Engineer: The target is a YD repeat-containing protein from Pseudomonadota, possibly a single domain of it.

Target sequence: MAEEPSGTCRYFVTYSGVKLPLRLLNELDASQLENRNTYFRGYFDDQDHLVKLQKIVYSEIEMEHRYTYQSDGRLKHAEIIDAEGEVTAMAFD

Starting minibinder: MKLIGNKKDGKFYIIIIYDSEDEYEELAEEIIELVFKKLDELNLEMDQLLPQIIDGKVYLYSAPEENGYEIFKITEEVIKEVDPSVEIELIN

Modelled complex:
């Protein structure tokens, strides 16, 4: 199926970064997911900014980050949702 | 750079500490990409503990005790290729 230009869903092995937003690393194609217990699913907007990141473990979402950005590309808000559904929200200047 | 292995409570913690934000920005992605590529080739996994909302100098992972030393040695090999002066500490 053709991939939509905006709201692109991509898959990754891991991430880097201790500051938000995290950077997803080691991109996978969809065929590589079948042999993996753990991977990351990332959704990107029209400007190629990561807007949603999900850690997938045994086909379940273990953790999710949601990001929104200022018009200049700086991070505006982040939400971190854990496996129990608890939300930690952060605002950035 | 410093690499710490800490075996505790049935887990093996692997900690990478960068000397400065510049060092982290220059090296972290290459190190992480290569470590995880090597782990993938060997069917090994480690879990990056989340979230880490700290200064960009500390990365924390946990591995199963049975694989931890092997993963630690792989991490050491990767880091030494880019920083031969890395300090290595193993806490038992």
């Amino acid at each position: 199926m053709a991939e939509e230009p905006s709201g692109t869903c991509r898959y990754f092995v891991t991430y880097s970064g201790v500051k938000l937003p995290l950077r997803l690393l080691n991109e996978l194609d969809a065929s590589q997911l079948e042999n993996r217990n753990t991977y990351f699913r990332g959704y990107f907007d029209d400007q190629d900014h990561l807007v949603k990141l999900q850690k997938i473990v045994y086909s379940e979402i273990e953790m999710e980050h949601r990001y929104t950005y200022q018009s200049d590309g700086r991070l505006k808000h982040a939400e971190i949702i854990d496996a129990e559904g608890e939300v930690t929200a952060m605002a950035f200047d | 750079m410093k690499l710490i292995g800490n075996k505790k409570d049935g887990k093996f913690y692997i900690i990478i500490i960068y000397d400065s934000e510049d060092e982290y920005e220059e090296l972290a992605e290459e190190i992480i990409e290569l470590v995880f590529k090597k782990l993938d080739e060997l069917n090994l996994e480690m879990d990056q503990l989340l979230p880490q909302i700290i200064d960009g100098k500390v990365y924390l992972y946990s591995a199963p005790e049975e694989n931890g030393y092997e993963i630690f040695k792989i991490t050491e090999e990767v880091i030494k290729e880019v920083d031969p002066s890395v300090e290595i500490e193993l806490i038992n």

Every structure and outcome here is a computed prediction, with no binding measurements behind it.

The first mutant is Val58→Phe, in the binder's fourth strand. The starting design has no reliable pose, so the valine's contacts are unknown. Which direction does binding move?

Analyst: Nowhere; predicted binding stays about flat. The phenylalanine only grazes target Val18, and the starting design remains the running best.

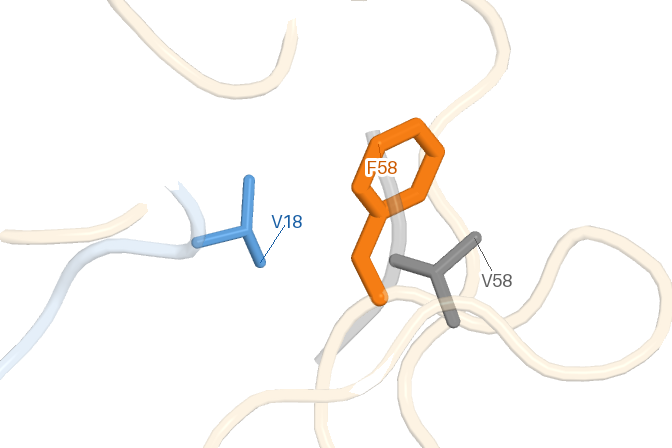
Val58→Phe near target Val18, with the old side chain gray, the new one orange and target residues blue. Each close-up shows one of several predicted models, with close polar atoms joined by dashes; the discussion ignores those that don't recur across predictions.

Engineer: Would Asp40→Gly and Leu42→Glu in the first helix, with Ile53→Glu in the third strand, change binding?

Analyst: Yes, it is predicted to weaken. With no trustworthy pose before or after, contacts cannot explain why.

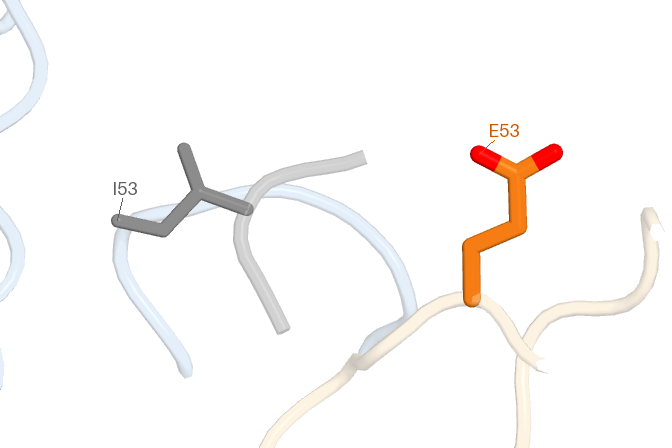
Ile53→Glu, with the old binder overlaid on the new pose and no target residue close enough to draw.

Engineer: True or false: with Glu29→His and Phe36→Ile in the first helix, plus Tyr59→Lys in the fourth strand, the binder no longer binds as well.

Analyst: True, by prediction. The pose is still uncertain, and none of the three can be singled out.

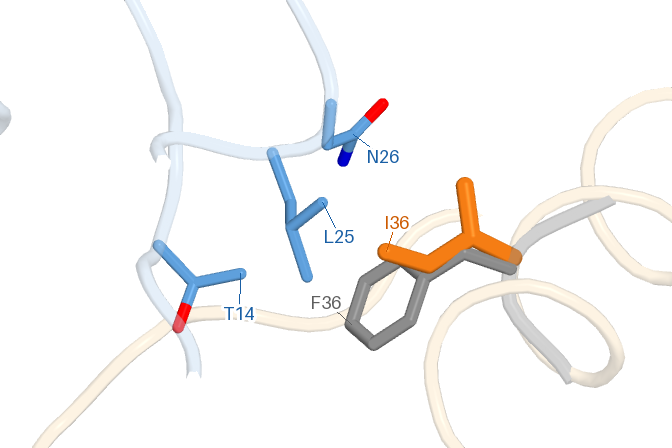
Phe36→Ile, with the old binder overlaid on the new pose, near target Thr14, Leu25 and Asn26.

Engineer: Is Gln48→Pro, at a loop position with no established contacts, a neutral change?

Analyst: No, it is predicted to be beneficial, and becomes the running best. A credible pose appears, with the proline against target Tyr15 and Phe40. Its ring probably suits those aromatics while stiffening the loop.

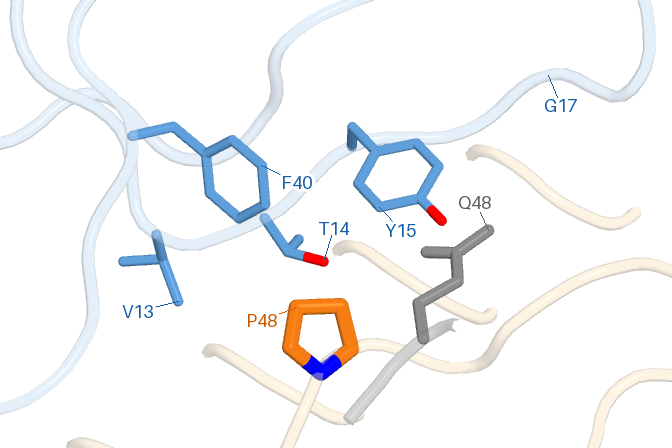
Gln48→Pro beside target Tyr15 and Phe40.

Engineer: Binder Glu33, in the first helix, rests on target Leu25 and has a backbone hydrogen bond to target Asn26. Which way does binding move with Glu33→Lys?

Analyst: Upward in the prediction, so the lysine joins Pro48 in the running best. The contacts are unchanged and don't explain the gain, though a positive charge may suit this acidic target.

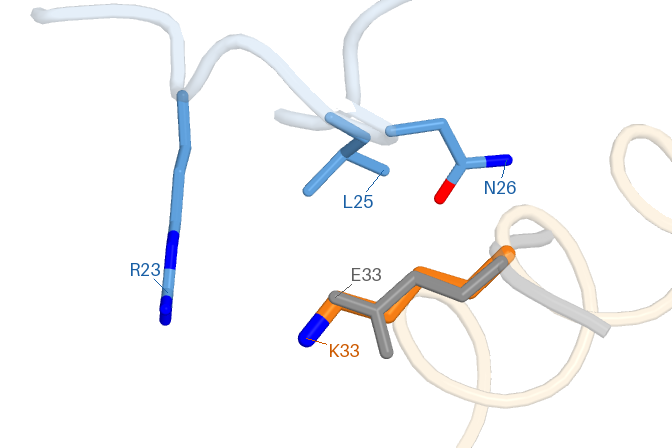
Glu33→Lys beside target Arg23, Leu25 and Asn26.

Engineer: One turn earlier, binder Glu29 forms a salt bridge with target Arg23 and lies against target Leu25. Would Glu29→Ile bind any differently?

Analyst: Yes, more weakly, as modelled. Isoleucine touches both residues but cannot pair with the arginine's charge, which is the likely cost.

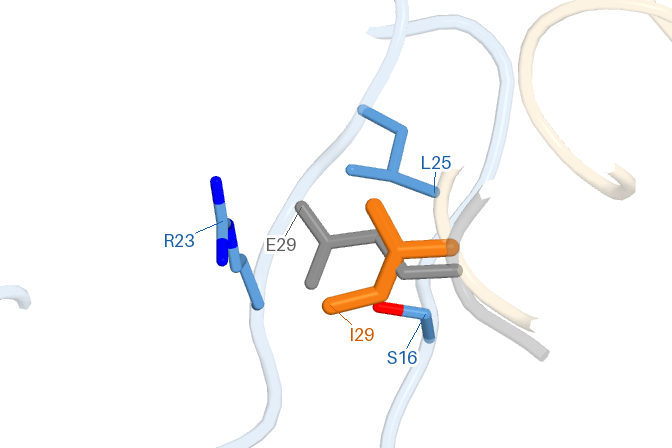
Glu29→Ile beside target Arg23 and Leu25.

Engineer: Binder Ile31, in the same helix, has no consistent target contact. True or false: Ile31→Val binds less well than the running best.

Analyst: False; it is expected to bind about as well. Valine also stays off the interface, and the running best keeps isoleucine.

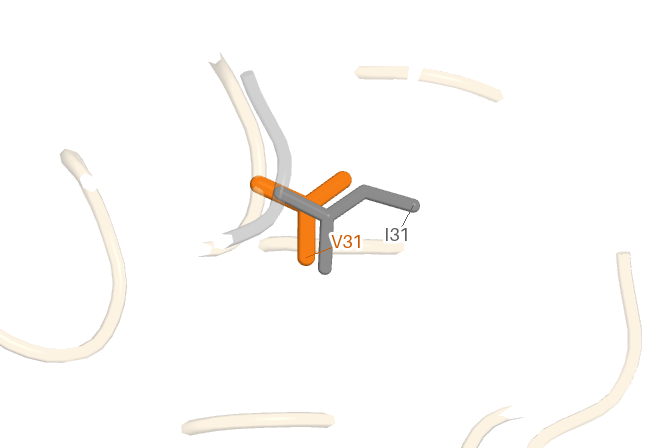
Ile31→Val, with no target residue near enough to draw.

Engineer: Pro51, in a binder loop, sits against target Val18. Is Pro51→Ser neutral?

Analyst: No, the prediction is strongly detrimental. Serine hydrogen-bonds to target Tyr15, and polar contacts appear elsewhere, but the Val18 packing goes and binder Ile32 leaves target Ser16. Proline's nonpolar, rigid ring seems to be worth more than the added bonds.

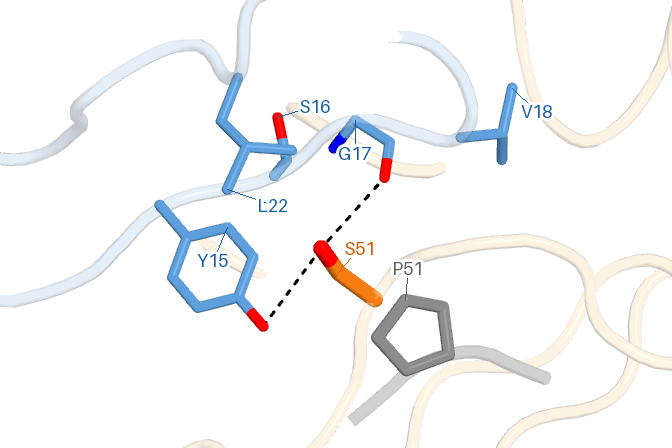
Pro51→Ser near target Tyr15 and Val18.

Engineer: Phe36, on the binder's first helix, covers target Val13 and Thr14. Where does binding go with Phe36→Ser?

Analyst: Sharply downward, in the model. Serine only brushes those two and target Asn26, so it is probably too small to cover this stretch of strand.

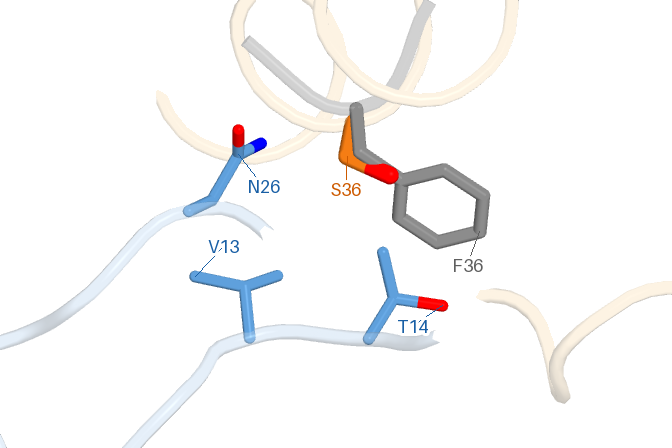
Phe36→Ser near target Val13, Thr14 and Asn26.

Engineer: Would Phe36→Leu, replacing that same ring over target Val13 and Thr14, bind differently from the running best?

Analyst: Yes, predicted binding is far weaker, and the pose becomes unreliable. Hydrophobicity alone appears insufficient; a broad aromatic face may be needed.

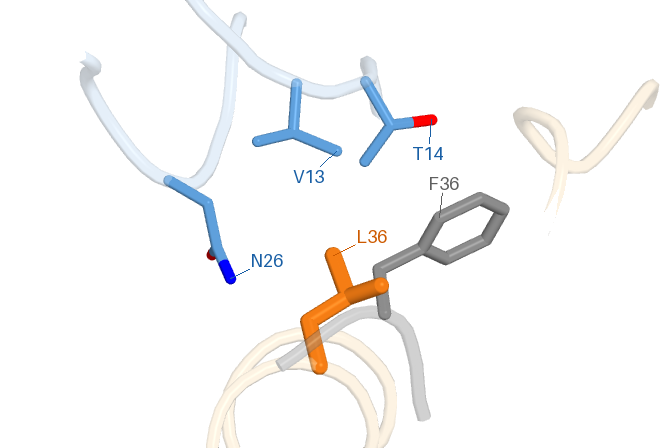
Phe36→Leu near target Val13, Thr14 and Asn26.

Engineer: Binder Asp40, further along the helix, makes a salt bridge with target Arg36. True or false: Asp40→Glu binds less well.

Analyst: True, as computed. The bridge survives, so the contacts give no clear reason. Perhaps the longer, more flexible side chain fits the spacing less well.

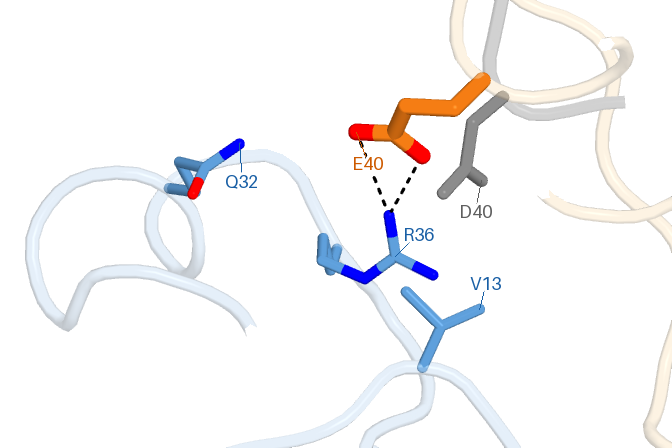
Asp40→Glu near target Val13 and Arg36.

Engineer: Binder Lys33 lies on target Leu25, with its backbone bonded to target Asn26. Is Lys33→Thr neutral?

Analyst: No, it is modelled as detrimental. The backbone bond remains, but the Leu25 contact is lost. Threonine is probably too short, and it also lacks the charge.

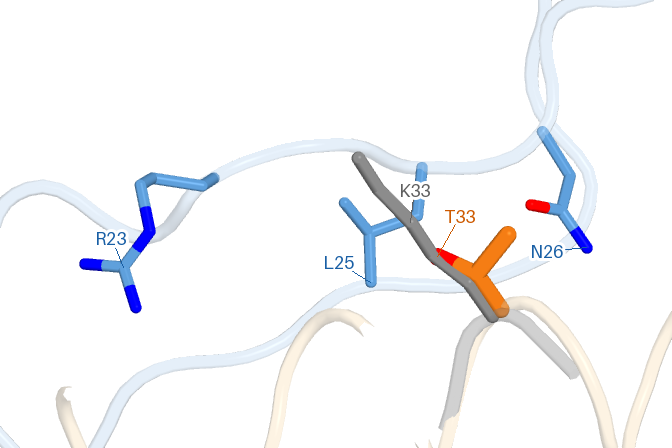
Lys33→Thr near target Leu25 and Asn26.

Engineer: Binder Pro48 nestles against target Tyr15 and Phe40. Which direction does Pro48→Ser take binding?

Analyst: Steeply downward, by prediction. Serine still touches Tyr15 and adds hydrogen bonds to target Thr14 and Lys55, but gives up Phe40, while binder Ile32 loses target Ser16. Since glutamine also does worse here, proline's ring is probably what matters.

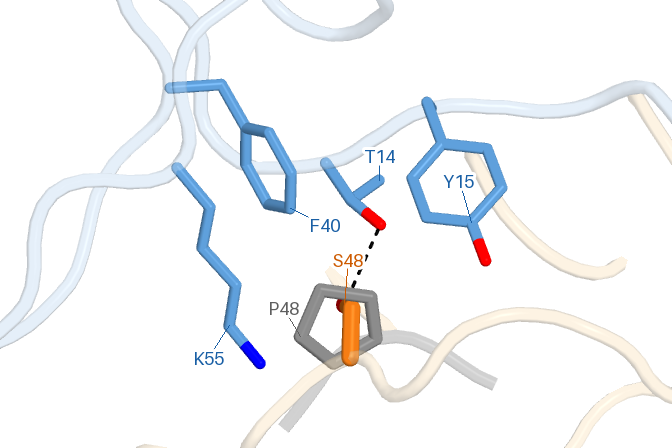
Pro48→Ser among target Thr14, Tyr15, Phe40 and Lys55.

Engineer: Would Glu29→Leu, at the binder residue that bridges to target Arg23 and touches target Leu25, change binding?

Analyst: Yes, it is predicted to be much weaker. Like isoleucine, leucine touches both but forfeits the salt bridge. Binder Asp47 also pairs with target Lys55, close to the like-charged target Glu62. Why leucine costs more than isoleucine is unclear.

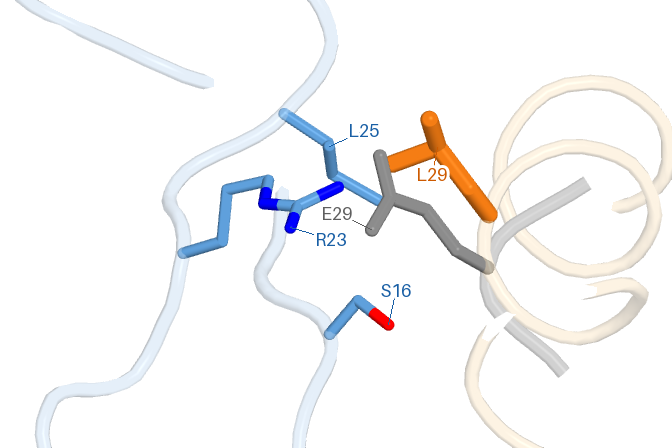
Glu29→Leu beside target Arg23 and Leu25.

Engineer: Ile32, in the binder's first helix, packs against target Ser16 and Leu25. True or false: Ile32→Arg no longer binds as well.

Analyst: True, and the predicted loss is large. Arginine keeps Leu25 and hydrogen-bonds to target Thr14 and the Tyr15 backbone, but leaves Ser16, and binder Glu21 loses its salt bridge to target Lys19. A long, charged side chain probably fits poorly where a compact hydrophobic one sat.

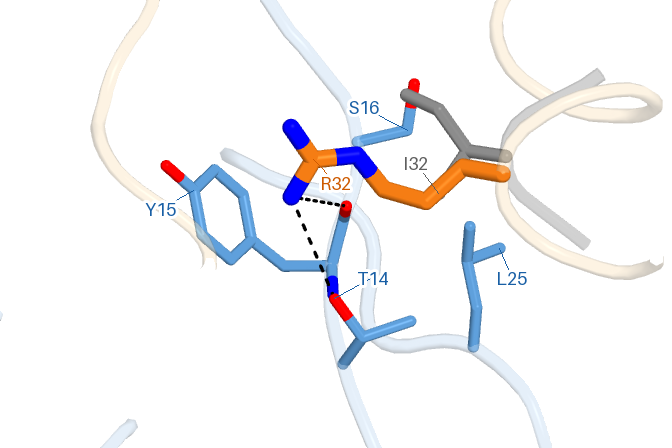
Ile32→Arg among target Thr14, Tyr15, Ser16 and Leu25.

Engineer: Is Lys33→Gln neutral, at the binder position contacting target Leu25 and Asn26?

Analyst: No, the computed effect is detrimental. Glutamine keeps both contacts and even packs against Asn26. With glutamate and threonine also trailing lysine, the positive charge may matter, although no salt bridge is seen.

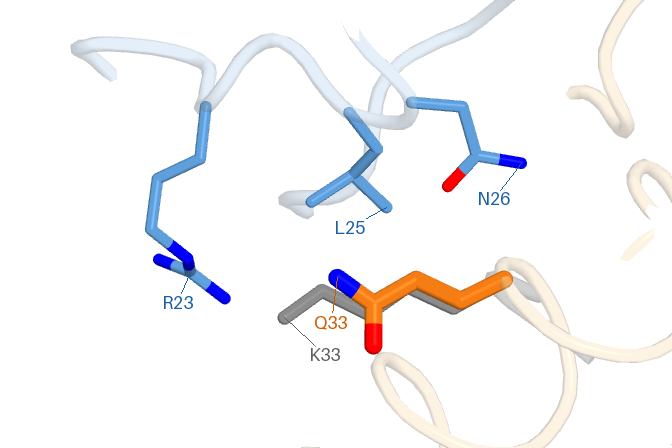
Lys33→Gln beside target Leu25 and Asn26.

Engineer: The next mutant combines Phe36→Tyr, Leu50→Pro and Leu60→Asp. The phenylalanine covers target Val13 and Thr14, Leu50 in the loop grazes target Tyr15, and Leu60 in the fourth strand makes no lasting contact. Which way does binding move?

Analyst: Upward, as predicted, and all three enter the running best. Their own contacts hardly change, but binder Glu45 now engages target Asn37, and binder Asp47 pairs with target Lys55. Those contacts also arise in weaker mutants, so they don't settle the cause, and no single mutation can take the credit.

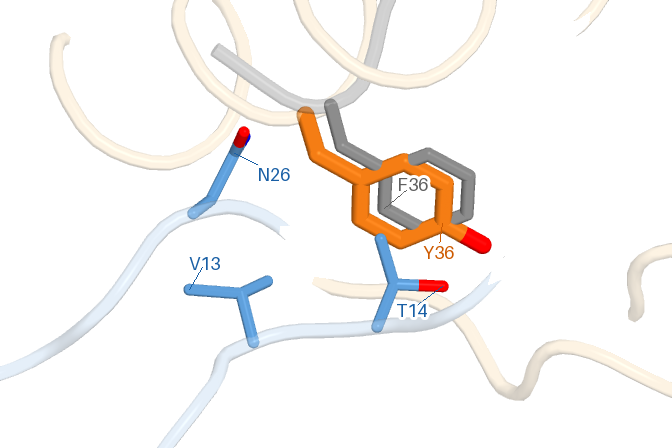
Phe36→Tyr beside target Val13 and Thr14.

Engineer: Tyr24, early in the binder's first helix, packs on target Gly17 and Val18 and hydrogen-bonds to the Gly17 backbone. Would Tyr24→Ile bind differently?

Analyst: Yes, more weakly in the model. Isoleucine keeps only Val18, and binder Glu25 picks up backbone bonds to target Val18 and Lys19. These apparently don't replace the tyrosine's reach and hydroxyl.

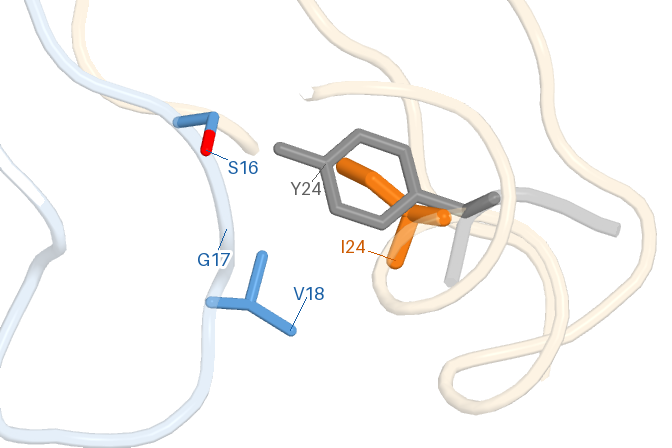
Tyr24→Ile near target Gly17 and Val18.

Engineer: Binder Lys37, within the same helix, just skims target Asn26. True or false: Lys37→Pro binds less well than the running best.

Analyst: True, predicted binding falls a long way. Proline skims Asn26 too, but binder Lys33 loses target Leu25 and Asn26, and binder Ile32 loses target Ser16. Proline cannot donate the helical hydrogen bond to residue 33, so it probably distorts the binding face.

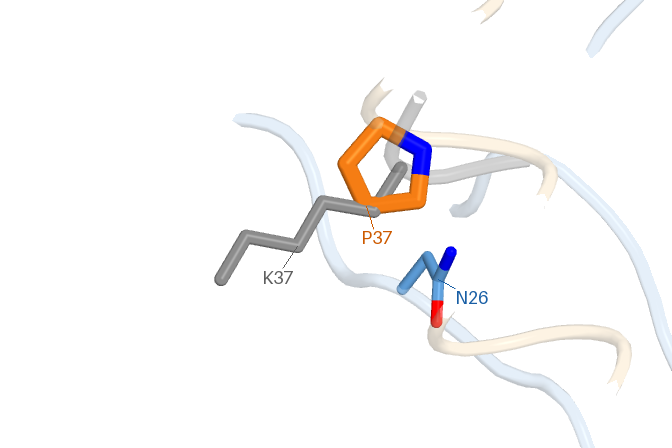
Lys37→Pro near target Asn26.

Engineer: Which design is best overall?

Analyst: The one carrying Glu33→Lys, Phe36→Tyr, Gln48→Pro, Leu50→Pro and Leu60→Asp. It is predicted to bind far better than the start, with a confidently modelled interface.

Final sequence: MKLIGNKKDGKFYIIIIYDSEDEYEELAEEIIKLVYKKLDELNLEMDPLPPQIIDGKVYDYSAPEENGYEIFKITEEVIKEVDPSVEIELIN

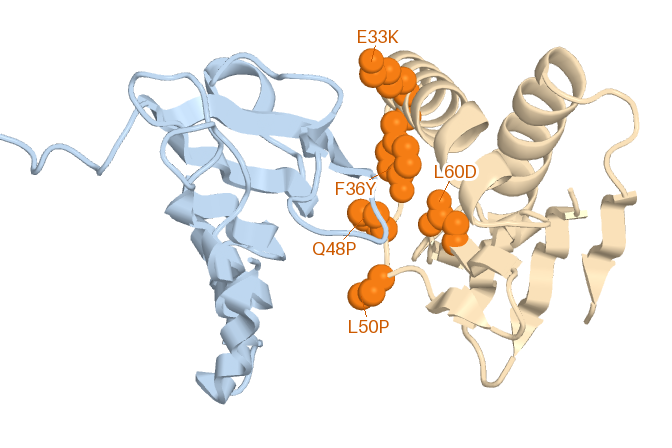
The final complex, with the target pale blue, the binder pale orange and side chains that differ from the start as orange spheres.

Engineer: What does this target want from a binder?

Analyst: The predictions favor an unbroken helix and a proline-rich loop. On the helix, they favor Tyr24 reaching target Gly17 and Val18, a compact hydrophobic Ile32 against target Ser16 and Leu25, Lys33 over target Leu25, and an aromatic ring at 36 on target Val13 and Thr14. Two acids flank these: binder Glu29 for target Arg23, and the shorter Asp40 for target Arg36.

In the loop, they favor Pro48 against target Tyr15 and Phe40, and Pro51 on target Val18. Binder Glu45, Asp47, Leu49 and Glu65 add polar contacts with target Asn37, Lys55, Tyr15 and Tyr58 respectively, though none is tested by mutation.

The predictions argue against proline at 37 in the helix, small or aliphatic residues at 36, hydrophobic replacements for Glu29, and trading snug packing at 32, 48 or 51 for extra hydrogen bonds.